# Side-chain changes in a minibinder against alpha-ribazole phosphatase

The target is alpha-ribazole phosphatase from Fusobacterium. The site is built mostly from loops and helices, and it offers aromatic rings, several lysines and exposed backbone groups.

Target sequence: MGKLILIRHGQTDMNKDQLYYGRLDVPINETGKEQAENTRKNLVELEIDYDKIYSSPMKRAYETAEIVNYKNLEIEKDDELREMDFGIFEGLSYKEIIKKYPEEMEKLKKDWKTYSYVTGENPFMLQKRALKFLEKIDKNKNNMVVTHWGIICTLLSFLFSSELEGYWKYQVKNGGIVIIEFADGYPILCGFNVGR

Starting minibinder, 86 residues: SDQLKMKQVAFELRHAVGYGGNSLQDVKAVIADFNLKKFKEFAKDVLAAFEEGKENGEDLEDVFVDFDYSEIASEVGLTVDELLNF

Predicted complex (target, then binder):
């Protein structure tokens, strides 16, 4: 019986600039560092233990992982933990997208589940690779995973809703801790936005 | 339809505050893009809620979650659950 401990990376300046980004590789900002330090503090105070730590290879996730890793275990990077690839929308605001790509924005509005941003990913593709990650970890151990909003929401949707029905229903905050316990493979949500 | 339009507005507001937090400019762009002439009071009230939340240092995702959708849902013939079920 083990826990899956999911942490959303700390804030970045891309959040402040209101840009679509997944594959753009930006670091956490000063607020993000403070969030990660608070997350570290909560992990220690709540005695949240872990046997392994994984991280998305993106700077914002790995930097958060380095801060929250109070046991100083080796951090294993895993490409399956990257945020969704927003394709041609990467680096653009909503206002820029409706001017530059009005027809693509209409496709997104019509069917967000299958729209893949021309060169990017849709949420089904994101869920598929998140599940590949989930399949390879030892669910009898405590696994800490520092990753992104999309990965966390698609995992929660799969485990506790149905497919993508829950994708938009989980308010996962920067630095938030999500705790899932696997009791003989049965998932139980034990904590949500712990410390946030 | 008014129902579909309002569901799309709710989706785009959720999308705007879910991907980076605190994007008041994206919230404004969504409201302007959808041409809410028939729903002026809703447009005014929801924008005011987001503006106040931002001024008060609130996460705009919290503003979205806490907003009272009951009037607009009823006006277009939906429950709040139906309006927010993307």
């Amino acid at each position: 019986m083990g826990k899956l401990i999911l942490i959303r990376h700390g804030q970045t300046d891309m959040n402040k600039d209101q840009l679509y980004y997944g594959r753009l590789d930006v670091p956490i900002n000063e607020t993000g560092k403070e969030q990660a330090e608070n997350t570290r503090k909560n992990l220690v105070e709540l005695e949240i233990d872990y046997d392994k730590i994984y991280s998305s290879p993106m700077k914002r996730a790995y930097e958060t992982a380095e801060i929250v890793n109070y046991k100083n275990l080796e951090i294993e990077k895993d490409d399956e933990l990257r945020e969704m690839d927003f394709g041609i929308f990467e680096g653009l605001s909503y206002k820029e997208i409706i001017k530059k790509y009005p027809e693509e924005m209409e496709k997104l509005k019509k069917d967000w589940k299958t729209y893949s941003y021309v060169t990017g990913e849709n949420p089904f593709m994101l869920q598929k690779r998140a599940l590949k990650f989930l399949e390879k970890i030892d669910k009898n151990k405590n696994n800490m995973v520092v990753t992104h909003w999309g990965i966390i929401c698609t995992l929660l949707s799969f485990l506790f809703s149905s497919e993508l029905e829950g994708y938009w229903k989980y308010q996962v905050k920067n630095g938030g801790i999500v705790i899932i316990e696997f009791a003989d493979g049965y998932p139980i949500l034990c904590g949500f936005n712990v410390g946030r | 339809s008014d129902q579909l339009k309002m569901k799309q507005v709710a989706f785009e507001l959720r999308h705007a505050v879910g991907y980076g937090g605190n994007s008041l400019q994206d919230v404004k762009a969504v409201i302007a893009d959808f041409n809410l002439k028939k729903f002026k009071e809703f447009a005014k009230d929801v924008l005011a809620a987001f503006e106040e939340g931002k001024e008060n240092g609130e996460d705009l995702e919290d503003v979205f979650v806490d907003f009272d959708y009951s009037e607009i849902a009823s006006e277009v013939g939906l429950t709040v659950d139906e309006l927010l079920n993307f």

All structures and binding outcomes here are computed predictions, and none comes from an experiment. Each round makes one change to the parent, meaning the best design so far.

## Helices 1, 2 and 3

Round 1 is A32E. Binder Ala32, in helix 2, has no lasting contact with the target. Under A32E, the predicted affinity hardly moves, and the parent stays. Glu32 finds no partner either, which probably explains the tolerance, although binder Asp33 stops resting against target Tyr94.

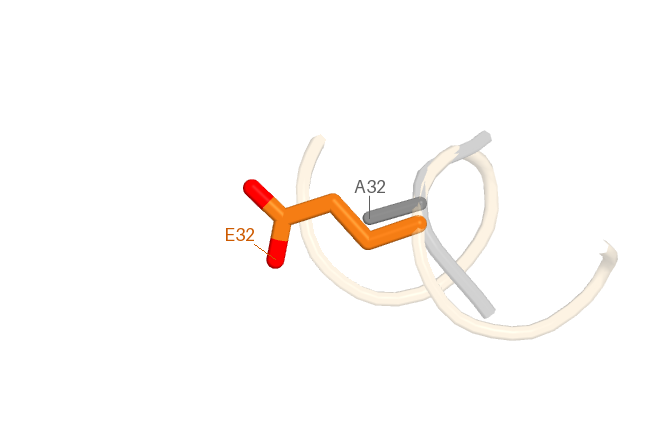
A32E, with the old side chain gray and the new one orange; target residues, blue in close-ups, are too distant to be drawn here. Each close-up shows one of several predicted models, with close polar atoms joined by dashes; the text goes by what most predictions agree on, which may be fewer bonds.

Round 2 is F11I. Binder Phe11, in helix 1, lies against target Trp112 and Trp168. The variant is predicted to be strongly affinity-lowering and is dropped. It cannot be placed reliably on the target, so its contacts are unknown. Isoleucine branches next to the backbone, and that shape may fit poorly beside the tryptophans.

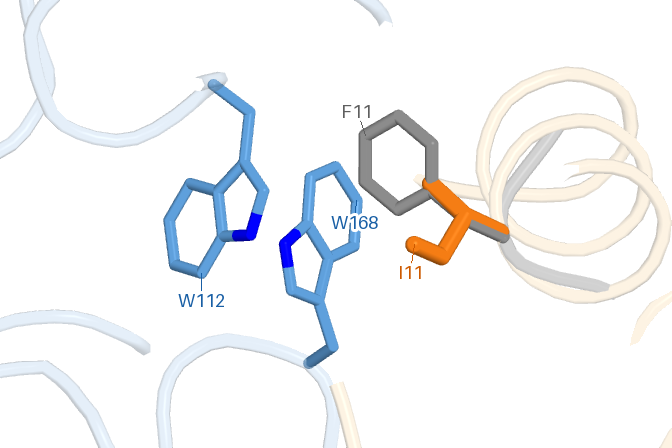
F11I laid onto the parent's pose, with target Trp112 and Trp168.

Round 3 is D26N. Binder Asp26, in helix 2, only grazes target Gln18 and Tyr94. Compared with the parent, the variant is predicted to bind far tighter, and D26N is carried forward. Asn26 nestles against both residues and hydrogen-bonds to their backbones. Elsewhere, binder His15 gains target Leu108 and Tyr117, while binder Arg14 loses a bond to the backbone of target Trp168. An amide can donate hydrogen bonds to backbone carbonyls, which a carboxylate cannot, and this is the likely advantage.

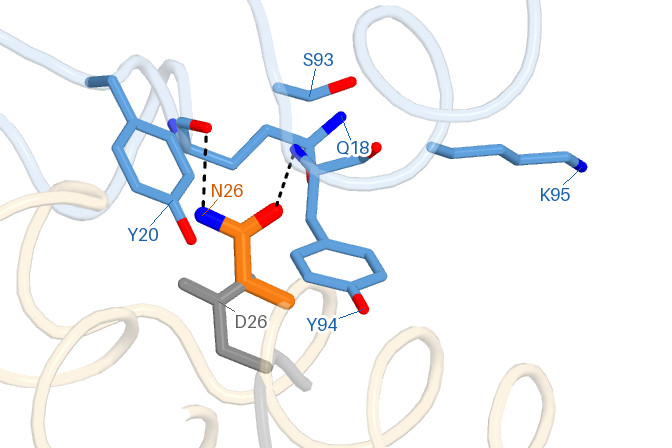
D26N among target Gln18, Tyr20 and Tyr94.

Round 4 is K54D. Binder Lys54, in helix 3, just brushes target Asn15. Under K54D, the computed affinity stays about level, and the parent is retained. Asp54 makes no stable contact, and binder Glu61 loses its backbone bond to target Gln171. The position seems too peripheral for its charge to matter.

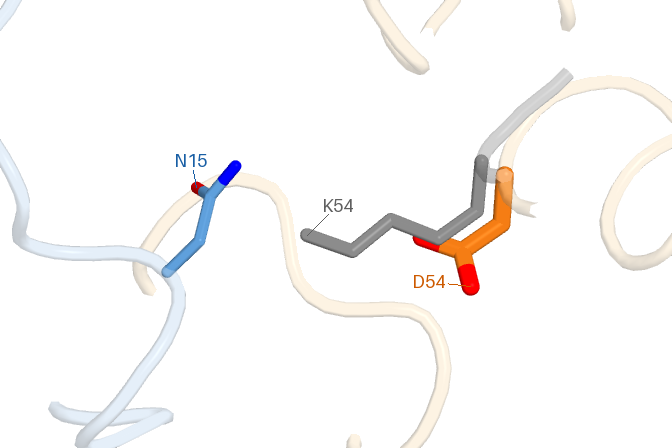
K54D near target Asn15.

Round 5 is N26V, replacing the binder asparagine that bonds to the backbones of target Gln18 and Tyr94. The change is modelled as sharply affinity-lowering, so Asn26 stays. Val26 touches only target Gln18. Like aspartate, valine has no side-chain donor, which supports the idea that this spot needs the amide.

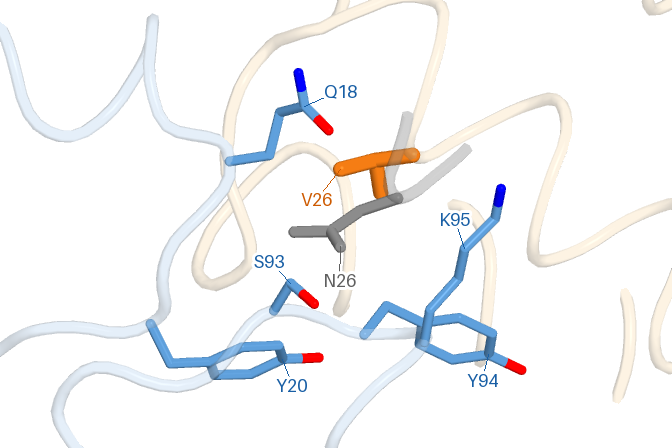
N26V with target Gln18, Tyr20 and Tyr94.

## Helix 1 and the loop after it

Round 6 is Q8M. Binder Gln8, in helix 1, leans on target Lys109. Against the parent, the variant is predicted to bind far more weakly, and it is set aside. No dependable pose emerges, so contacts cannot explain the loss.

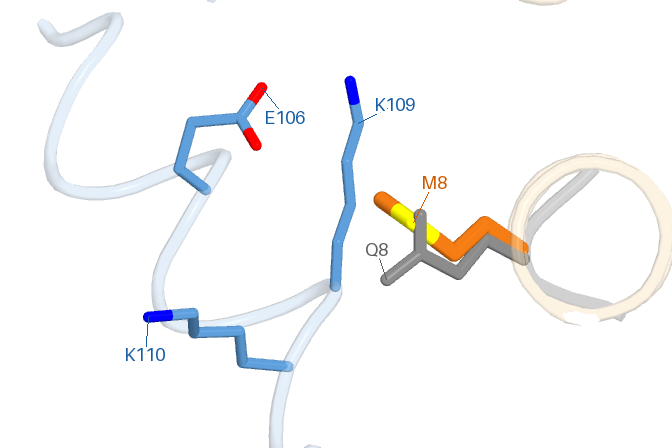
Q8M laid onto the parent's pose, with target Glu106, Lys109 and Lys110.

Round 7 is Y19F. Binder Tyr19, at the end of helix 1, sits among target Tyr20, Phe86, Trp149 and Trp168. It also hydrogen-bonds to target Tyr167 and, backbone to backbone, to target Tyr21. Under Y19F, the predicted affinity falls steeply, and tyrosine is kept. Phe19 contacts only target Phe86 and makes neither bond. Since only a hydroxyl is removed, that group probably anchors the ring in this aromatic pocket.

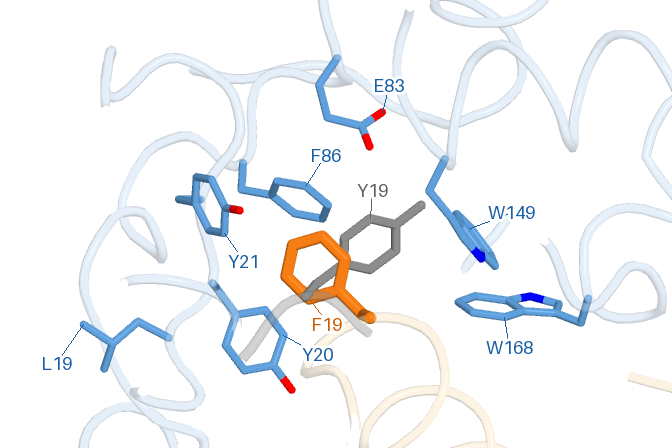
Y19F among target Tyr20, Tyr21, Phe86, Trp149 and Trp168.

Round 8 is Y19L, putting an aliphatic side chain in place of the same pocket tyrosine. The variant is computed to be strongly affinity-lowering and is discarded. Leu19 touches all four pocket rings but lacks the bonds to target Tyr167 and Tyr21, and binder Glu61 loses its salt bridge to target Arg8. Hydrophobic contact alone appears insufficient here.

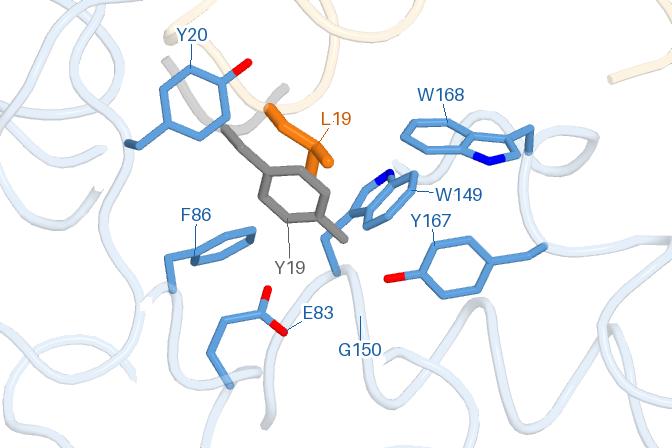
Y19L among target Tyr20, Phe86, Trp149, Tyr167 and Trp168.

Round 9 is G18V. In the parent, Gly18 of helix 1 has no consistent target contact. Set beside that parent, the variant is expected to bind tighter, and G18V is carried forward with D26N. Val18 rests on target Trp149, and binder Arg14 regains its bond to the backbone of target Trp168. The new side chain probably covers indole surface that glycine leaves bare.

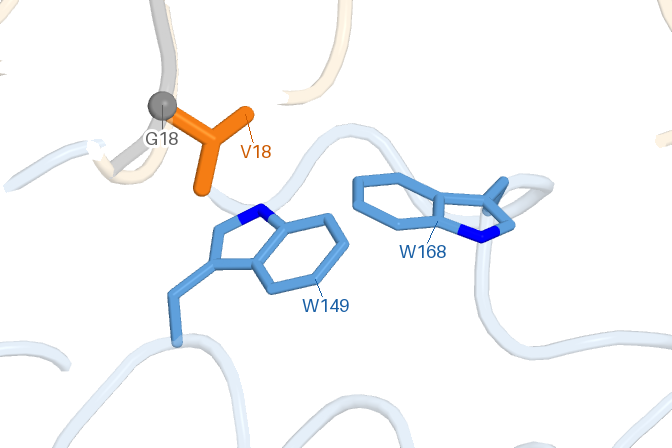
G18V beside target Trp149 and Trp168.

Round 10 is G20V. Binder Gly20, in the loop after helix 1, skims target residues Asp17 through Tyr20. Under G20V, the modelled affinity drops a long way, so glycine remains. Val20 presses against target Leu19 and Tyr20, but added contacts do not explain a loss. The loop may need a backbone shape or a close approach that suits glycine.

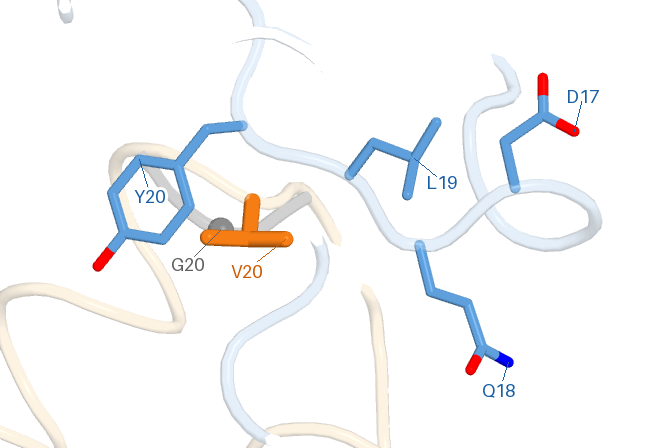
G20V alongside target Asp17, Gln18, Leu19 and Tyr20.

## Around the target's tryptophans

Round 11 is F86W. The binder's own Phe86, its C-terminal residue, touches target Trp168. The change is predicted to be affinity-preserving and is not adopted. Binder Trp86 meets the same partner, so the larger ring apparently adds little.

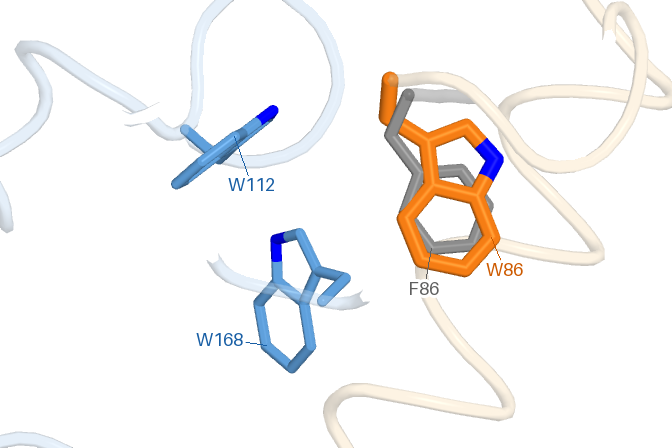
Binder change F86W with target Trp112 and Trp168.

Round 12 is V18M, replacing the binder valine that rests on target Trp149. Variant and parent are predicted to bind about equally, and Val18 stays. Met18 reaches target Trp168 as well as Trp149, while binder Asp62 loses a hydrogen bond to target Gln171. Covering Trp149, which both side chains do, may be what counts.

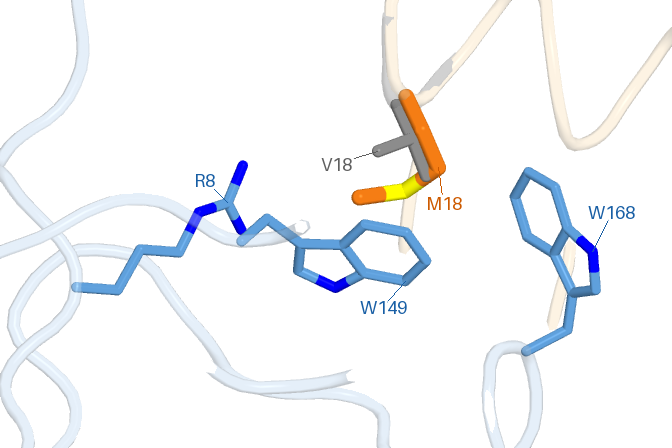
V18M with target Arg8, Trp149 and Trp168.

## Helices 2 and 5

Round 13 is Q25Y. Binder Gln25, in helix 2, makes glancing contact with target Gln18. Under Q25Y, the computed affinity moves far downward, and the change is rejected. Tyr25 has no settled partner, and binder Asp33 and Phe34 lose their salt bridge and packing, respectively, with target Lys109. The bulky ring may alter how helix 2 sits on the target.

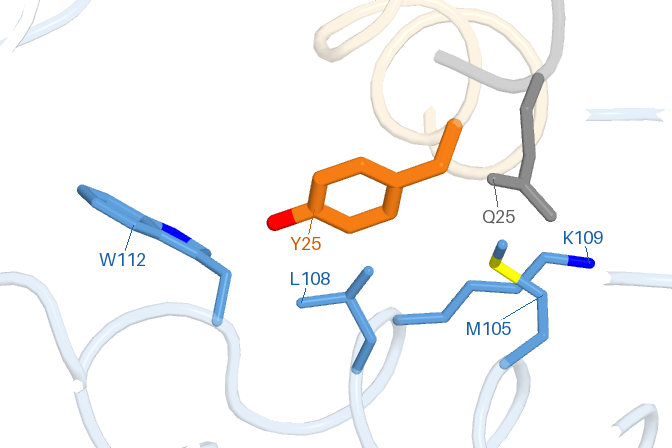
Q25Y, with the parent laid onto the variant's pose, and target Met105, Leu108, Lys109 and Trp112.

Round 14 is S74D. Binder Ser74, in helix 5, lies away from the target. The variant is modelled as affinity-preserving, and the parent stands. Asp74 also makes no lasting contact, so the added charge is presumably too remote to matter.

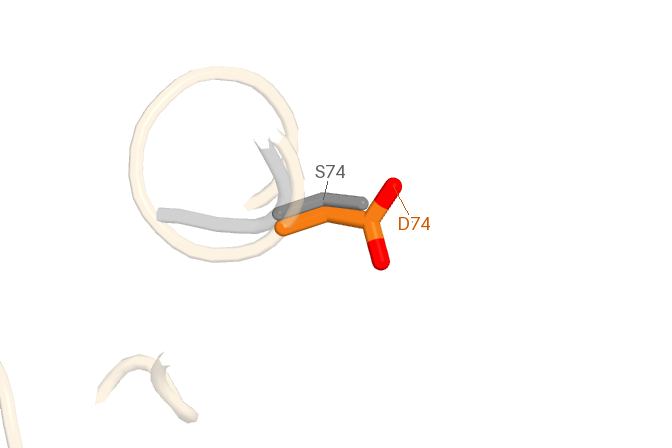
S74D, with no target residue near enough to draw.

## The target-facing side of helix 1

Round 15 is F11S. Binder Phe11 now contacts target Leu108, Trp112 and Trp168. Compared with the parent, the variant is predicted to bind about the same, and Phe11 is retained. Ser11 scarcely reaches target Trp112, but its neighbours adjust: binder Glu12 picks up target Leu108, and binder His15 trades target Tyr20, Leu108 and Tyr117 for Trp112. The ring thus seems dispensable. The F11I result may reflect isoleucine's shape instead, though that round has a different parent.

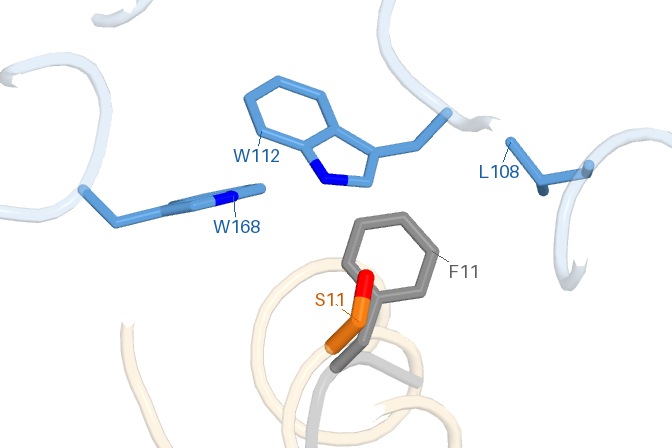
F11S beside target Leu108, Trp112 and Trp168.

Round 16 is R14F. Binder Arg14 lies along target Trp168 and hydrogen-bonds to its backbone and to target Gln171. The change is predicted to be severely affinity-lowering, so arginine stays. The variant has no trustworthy pose to inspect, but a phenyl ring cannot supply either hydrogen bond, which is a plausible cause.

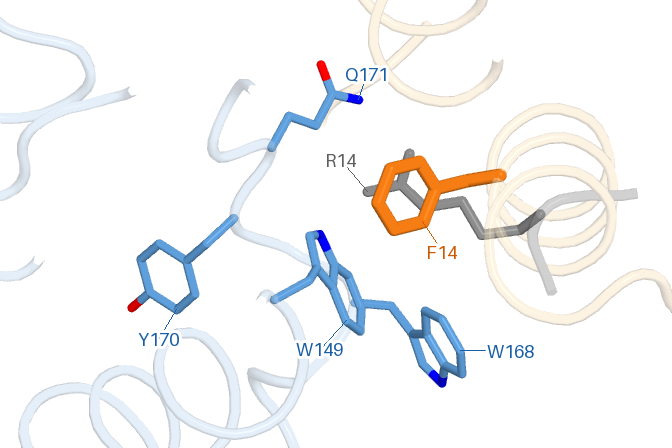
R14F with target Trp149, Trp168, Tyr170 and Gln171.

Round 17 is E12M. Binder Glu12 rests against target Lys109. Under E12M, the predicted affinity moves upward, and the change is kept. Met12 retains that contact and adds target Tyr94, Met105 and Leu108, while binder His15 gains a hydrogen bond to target Tyr20. A flexible nonpolar chain likely suits this largely hydrophobic patch better than a carboxylate does.

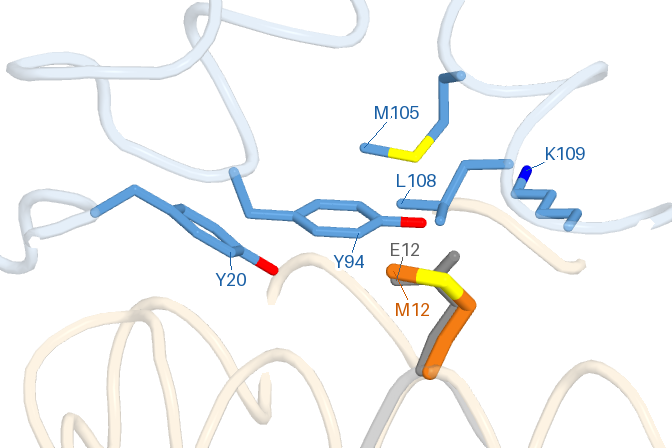
E12M among target Tyr94, Met105, Leu108 and Lys109.

## The whole interface

The best design of the series carries E12M, G18V and D26N. It is predicted to bind far more tightly than the starting design, with a confidently modelled interface.

Final sequence: SDQLKMKQVAFMLRHAVVYGGNSLQNVKAVIADFNLKKFKEFAKDVLAAFEEGKENGEDLEDVFVDFDYSEIASEVGLTVDELLNF

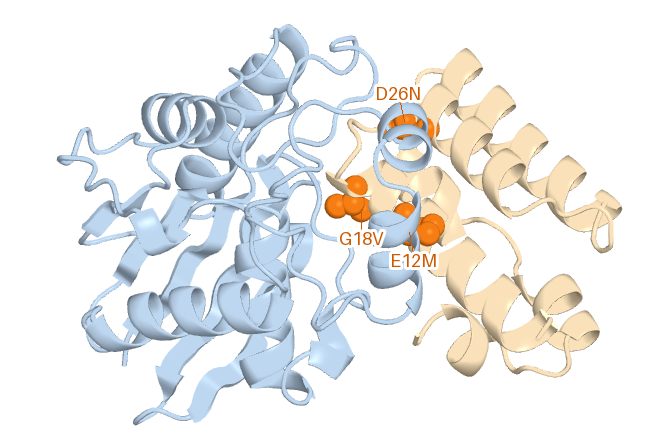
The final complex, with the target pale blue, the binder pale orange and the side chains changed by E12M, G18V and D26N as orange spheres.

The predictions favor a binder that engages this target mainly through helices 1 and 2. They prefer nonpolar side chains at two binder positions: methionine at 12, for the patch around target Met105 and Leu108, and valine or methionine at 18, over target Trp149. Three other positions appear to need both packing and hydrogen bonding. Binder Tyr19 fills the aromatic pocket and bonds to target Tyr167, binder Asn26 bonds to the backbones of target Gln18 and Tyr94, and binder Arg14 holds target Trp168 and Gln171.

On the binder, the predictions argue against swapping those three for nonpolar residues, and against methionine at 8, isoleucine at 11, valine at 20 and tyrosine at 25. They favor keeping Gln8, Gly20 and Gln25, accept phenylalanine or serine at 11, and are indifferent to the changes tried at 32, 54, 74 and 86.